Mutations in a minibinder designed against a DUF6966 domain protein

The target was a DUF6966 domain-containing protein from Gammaproteobacteria, possibly a single domain of it: MGPKTTELVNELEGCASFLRECSEVKWAYWLEKSASLLRSGQISGIDHYKGAFGGMGSINDLVLHPINGHTIKETEINSANEKLKVYFSTIDQLAEEVTKHAVFNE

The starting binder had 85 residues: DEEAIEAVFEILLAALKRVLGRPPSESQREAIRERAREYYRVERERARARGAGGSGRFTAASFLRAFRKYFPRILLKLVYIFRNQ

Folding the sequences together gives this model.
């Protein structure tokens, strides 16, 4: 794997680990699948990641919150969701960079 | 189409006004409308991708039924976003 793909995988796995710490198992598994596809050399792992967004009930509608069953304190809701937002921002940037260079590497 | 998007917008607007105790600002209203448009676009695209012969399966009714299913989750997200502004 190239350095940017390695960074992308690390961010996906880091985000998934964070989600699991919050008891958000479903979306953690989704991100782990994206990372697994990329580790196996499949650029489709980026498309899988993007498939988490946009629709009703998608990750765009996710709030890390005790009412949703997440193991976080009420005082930590804002910081946890900001941390998740930062993960997505970084993953989005890395995914764009990897996509733009994929043609040149194959 | 536009009527279904407006229905989602009006339902969310009314619910947010009640929960927040104030009318959403103009920028918040535009954010709600933009989110409703994106839901419609994505749900229509997914319906088209699922059924090559089912081009008529996506309807305003099916869209609004999906919205009703996910309404509590959508509302909580928007409340979170707007309380942090």

The site centred on a glycine-rich target loop running from F53 through M56 and D61 to V63, with helical residues such as N78 and N81 alongside. Binder helix 2 met the loop through R35, Y39, V42 and E43. Helix 3 surrounded target M56 with F63, F67, Y70 and I74, and continued along the site with L76, K77, Y80 and N84. All structures and binding outcomes here were predictions, with no affinity measurements behind them. Each mutant was built on the best design so far and compared with it.

1. With F63→Y, Y70→I and R73→K engineered into the binder, the target was predicted to find it a much looser partner. Y63 and I70 still touched target M56, I70 also kept target G57, and position 73 remained marginal. The contacts did not explain the loss, although an added hydroxyl and a missing aromatic ring may have worsened the fit around the methionine.

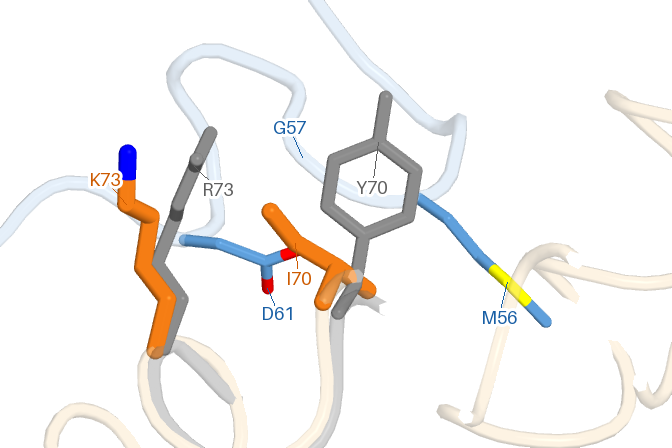
Y70→I and R73→K near target M56, G57 and D61, with old side chains gray, new ones orange and target residues blue. In every panel, a dashed line is a polar contact in that particular model; the discussion ignores those that don't recur across predictions.

2. According to the structural model, R35→I with Y70→F greatly decreased binding. R35 had formed a salt bridge with target D61 and a hydrogen bond to the target N60 backbone; isoleucine made no steady contact. F70 packed as the tyrosine had, so the lost arginine seemed the likelier cause. Binder K77 paired with D61 instead, giving up its hydrogen bond to the target L62 backbone.

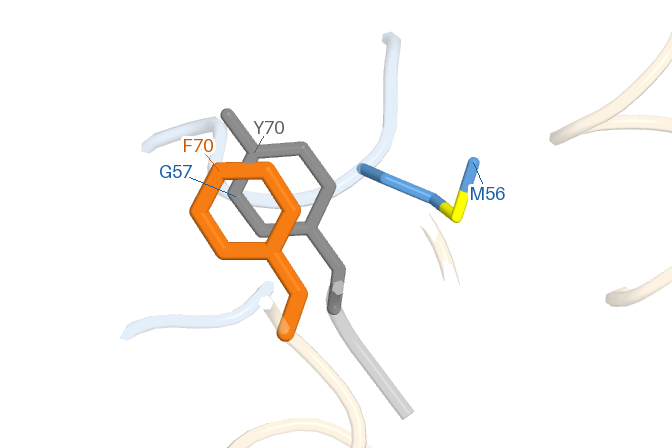
Y70→F beside target M56 and G57.

3. The Y39→F, Y70→H, K77→I mutant was expected to bind far less avidly than the best design so far. No reliable bound arrangement emerged. The mutations removed the groups that had hydrogen-bonded to target D61 and the L62 backbone and put a more polar ring beside target M56, but their effects could not be separated.

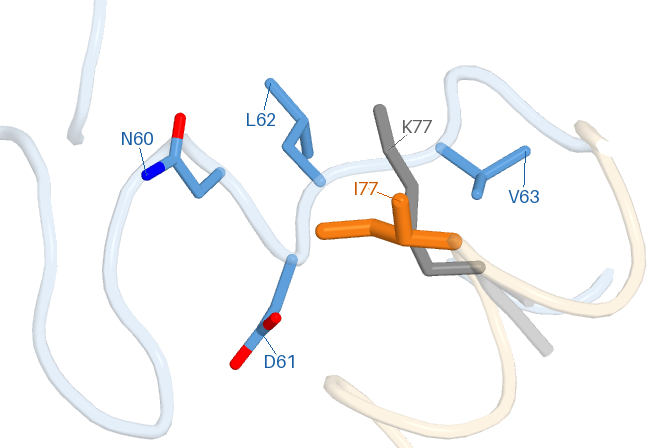
K77→I, overlaid on the earlier pose, with target N60, D61, L62 and V63.

4. Predicted binding after Y39→F and L76→I was much weaker, and the binder's placement was again uncertain. Y39 had lain against target G55 and M56 while hydrogen-bonding to D61, and L76 had rested on target V63. Phenylalanine lacks the hydroxyl and isoleucine branches closer to the backbone; either change could have mattered.

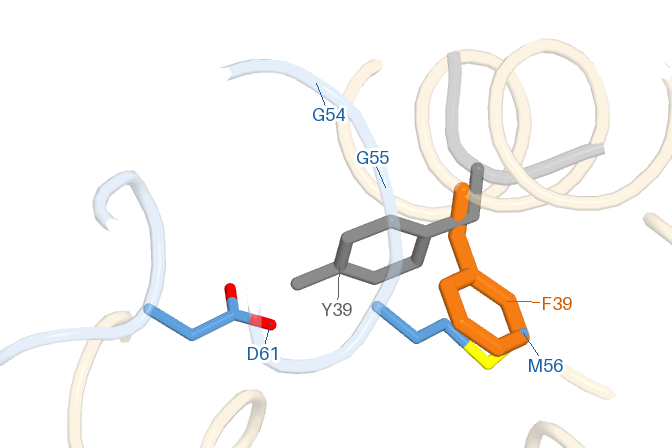
Y39→F, overlaid on the earlier pose, with target G54, G55, M56 and D61.

5. Introducing Y39→K, Y40→W and G53→T made the binder a tighter predicted partner. K39 retained the packing on target G55 and M56, replaced the hydrogen bond to D61 with a salt bridge, and bonded to the G55 backbone. Binder R46 also reached the target G51 backbone, and binder A66 met M56. Lysine plausibly suited this acidic, backbone-rich patch, but W40 and T53, neither in steady contact, may have helped indirectly. All three were carried forward.

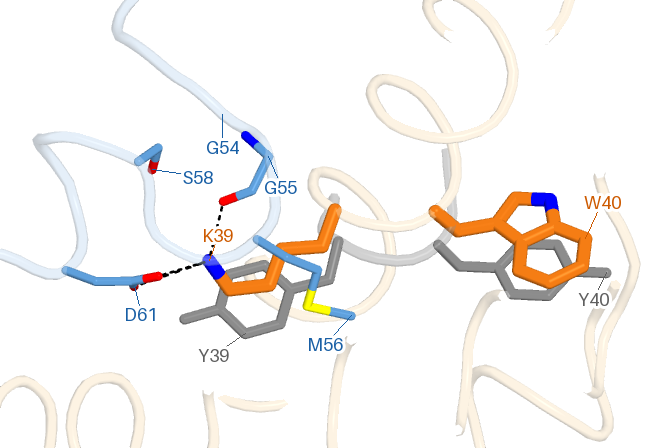
Y39→K and Y40→W near target G54, G55, M56, S58 and D61.

6. In the model, A36→V, K39→A and A66→R together sharply decreased binding. A39 only grazed target G55 and M56, and V36 made no steady contact. R66 hydrogen-bonded to the M56 backbone and binder I74 gained packing on that residue, but binder E43 lost its own, and binder N84 released target N78. A long, charged side chain at 66 may have disturbed the fit around the methionine, though no single cause was established.

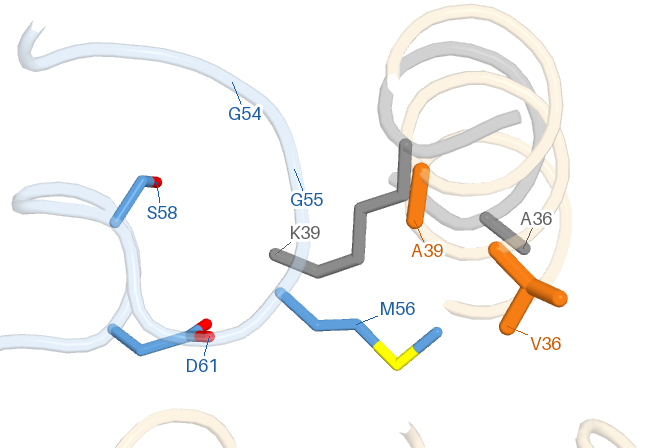
K39→A and A36→V near target G54, G55, M56, S58 and D61.

7. The R46→V, F67→N, N84→H mutant was predicted to bind far less avidly, with no dependable pose. The original residues had bonded to the target G51 backbone, packed on target M56 and bonded to target N78, respectively. Valine cannot donate a side-chain hydrogen bond, and asparagine offers a methionine little nonpolar surface, so several losses may have combined.

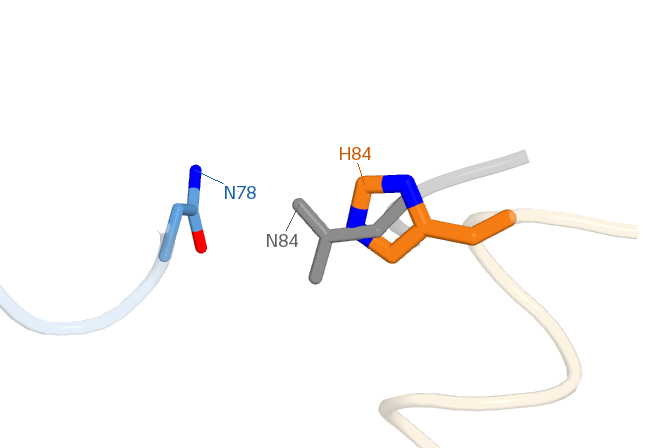
N84→H, overlaid on the earlier pose, with target N78.

8. Computed binding after K77→R, Y80→H and N84→D was much weaker. R77 kept similar packing but moved its backbone hydrogen bond from target L62 to N60. H80 touched target V63 and N81 as the tyrosine had, whereas D84 lost target N78. The shifted bond and the exchange of an amide for a carboxylate were both plausible causes.

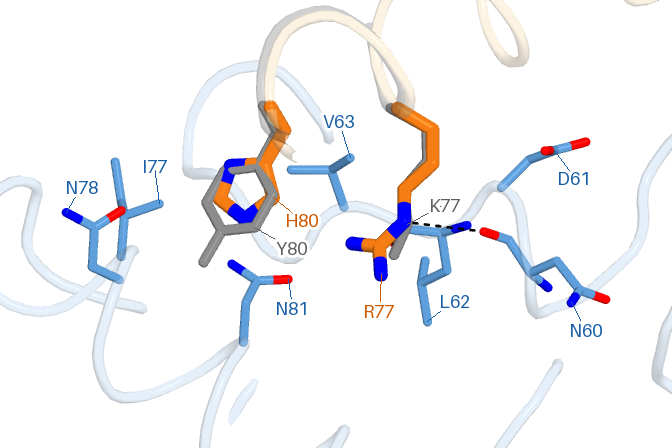
K77→R and Y80→H with target N60, D61, L62, V63, N78 and N81.

9. Given E6→Q and Y80→H, the binder was expected to be an essentially unchanged partner. Position 6 stayed out of steady contact, and H80 preserved the packing on target V63 and N81. The smaller ring appeared sufficient, pointing to R77 or D84 as the liability in the previous mutant. Neither mutation was kept at this step.

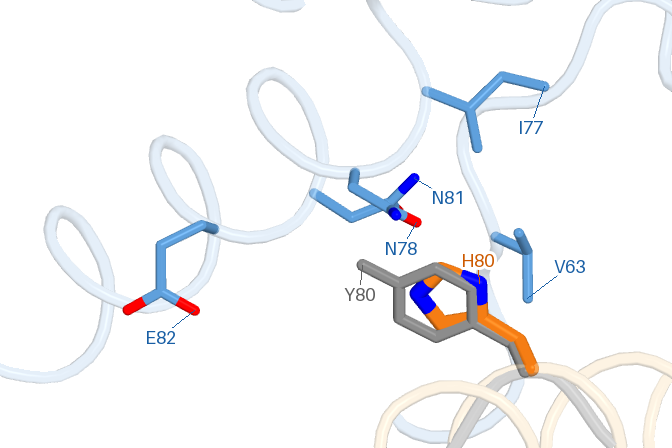
Y80→H beside target V63, N78 and N81.

10. The model indicated that V42→T, R73→H and I74→Q greatly decreased binding, and it could not place the binder with confidence. V42 had covered target G54 and G55, R73 had brushed target D61, and I74 had lightly touched M56 and D61. Making positions 42 and 74 polar may have weakened nonpolar packing against the loop or within the binder.

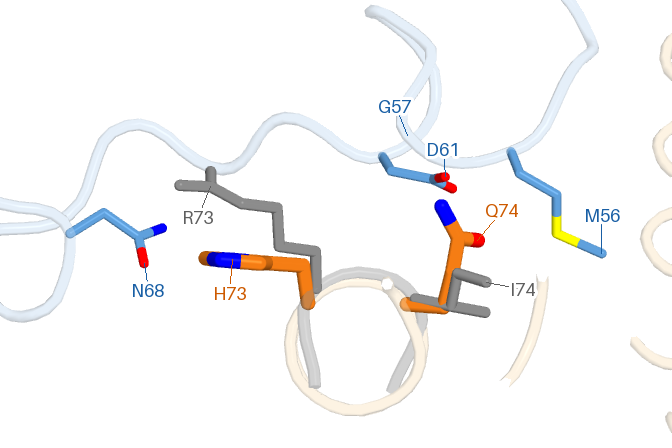
I74→Q and R73→H, overlaid on the earlier pose, with target M56, G57, D61 and N68.

11. The F63→I, R73→Y, L76→T mutant was expected to bind far less avidly, and its pose was unresolved. F63 had contacted target M56 and L76 target V63, while R73 had been peripheral. Smaller, β-branched replacements may have covered those two hydrophobic residues poorly and are also less favorable in a helix.

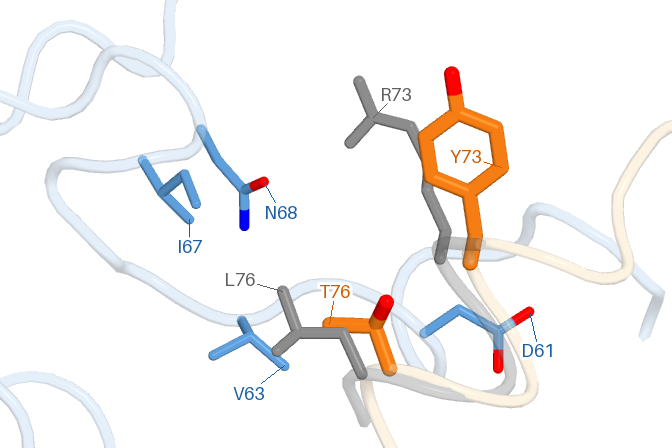
L76→T and R73→Y near target D61, V63, I67 and N68.

12. Predicted binding after R35→K, V79→I and Y80→F was about the same, and the mutations were not retained. K35 kept the salt bridge with target D61, although both it and binder K77 lost contact with target N60. F80 packed on target V63, I77 and N81, and binder I79 made no steady contact. Charge at 35 and a ring at 80 thus seemed more important than the exact residues.

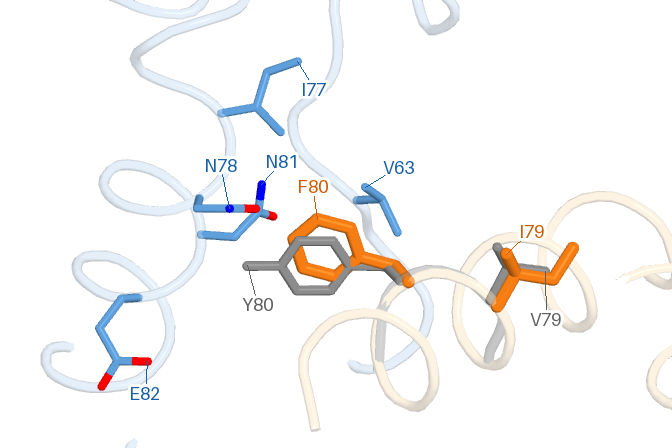
Y80→F and V79→I near target V63, I77, N78 and N81.

13. With E43→D, R48→E and N84→Q in place, the target was predicted to find the binder a tighter partner. The shorter D43 kept the hydrogen bond to the target M56 backbone, but packed on G55 instead of M56. Q84 preserved the bond to target N78, and E48 made no steady contact. Binder R46 added packing on target G51 and a bond to the F53 backbone, while binder K77 lost its packing on target N60. Helix 2 may have settled more snugly against the loop. The three mutations were carried forward together.

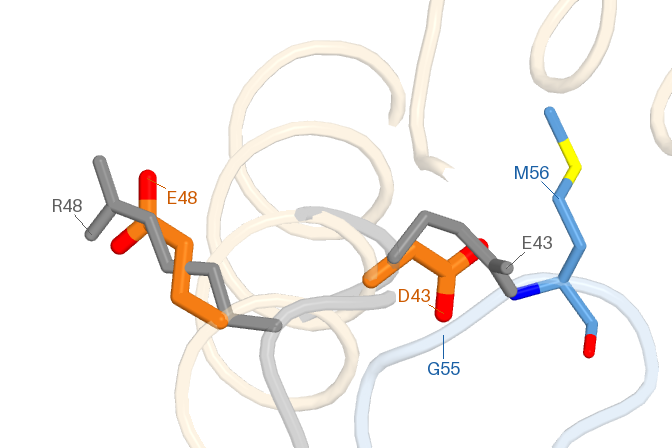
E43→D and R48→E near target G55 and M56.

14. According to the model, K39→A with Y80→H increased binding. A39 gave up the lysine's polar bonds but packed on target M56. Binder R35 exchanged its bond to the target N60 backbone for bonds to S58 and the G54 and G55 backbones, suggesting that alanine had made room for it. H80 added contact with target N78, and binder K77 lost its packing on target V63. Both mutations were kept. K39→A had also appeared in mutant 6, so its effect evidently depended on the other residues present, or was masked by them.

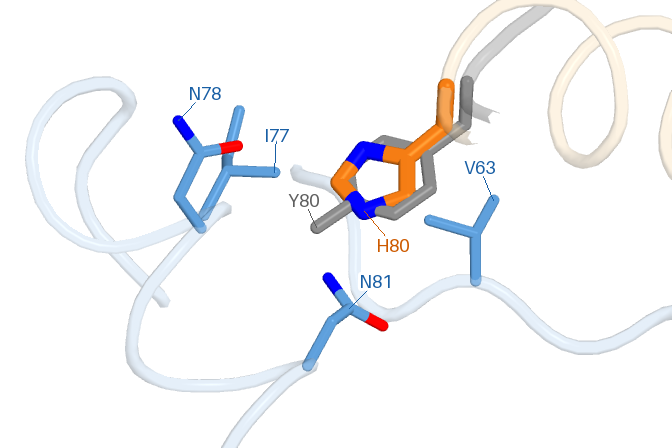
Y80→H with target V63, I77, N78 and N81.

15. The R35→Y, A39→R, L76→T mutant was predicted to bind far less avidly, and no trustworthy complex was obtained. Tyrosine could not reproduce the R35 salt bridge with target D61 and was unlikely to match its hydrogen bonds. Arginine added bulk beside target M56, and threonine offered less surface than L76 had to target V63 and H65. Any of these could have contributed.

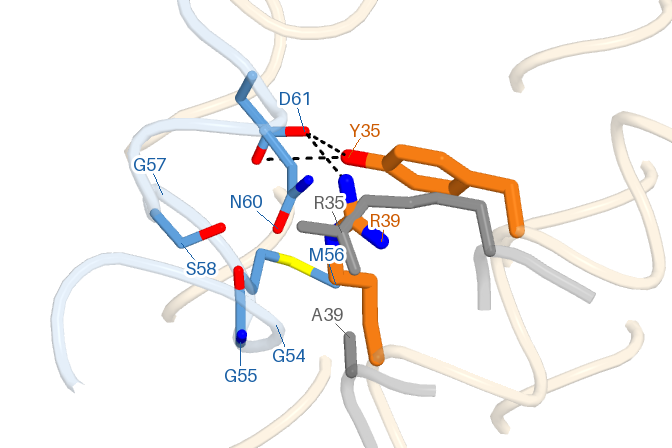
R35→Y and A39→R near target G54, G55, M56, S58, N60 and D61.

16. Modelled binding after A39→F, R46→L and I74→E was much weaker, without a well-defined pose. Leucine could not make the R46 bonds to the target G51 and F53 backbones. Glutamate put a negative charge where I74 had packed on target M56 and the acidic D61, and F39 may have crowded binder R35.

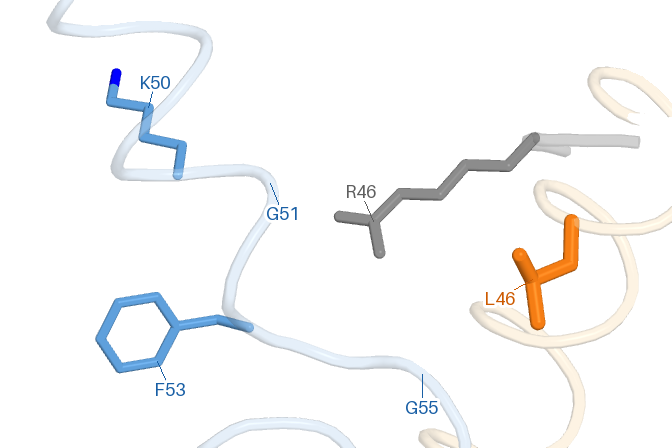
R46→L, overlaid on the earlier pose, with target K50, G51, F53 and G55.

Mutant 14 was the best design overall, with a confidently modelled interface and much stronger predicted binding than the start. It carried Y39→A, Y40→W, E43→D, R48→E, G53→T, Y80→H and N84→Q.

Its sequence was: DEEAIEAVFEILLAALKRVLGRPPSESQREAIRERAREAWRVDRERAEARGATGSGRFTAASFLRAFRKYFPRILLKLVHIFRQQ

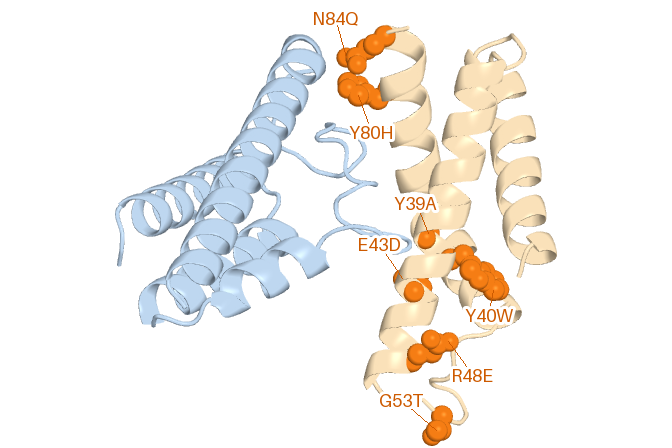
The final complex, with the target pale blue, the binder pale orange and the side chains that differ from the start as orange spheres.

The predictions favored a largely nonpolar pocket for target M56, formed by binder A39, F63, A66, F67, Y70 and I74, with V42 over the target's glycines and L76 on target V63. Around it they favored side chains that bond to the loop's exposed backbone: R35, D43, R46 and K77. Position 35 appeared to need a positive charge for target D61. At 39, lysine featured in an improved design, but the best paired alanine with an R35 that reached the glycines. Position 80 accepted tyrosine, phenylalanine or histidine, and 84 favored an amide for target N78.

Changes to avoid, on these predictions, were loss of the positive side chains at 35 and 46, polar or charged substitutions in the methionine pocket, phenylalanine at 39, β-branched residues at 76, replacement of K77 and an acid at 84. Each was tested only alongside other mutations, so these cautions remained inferences.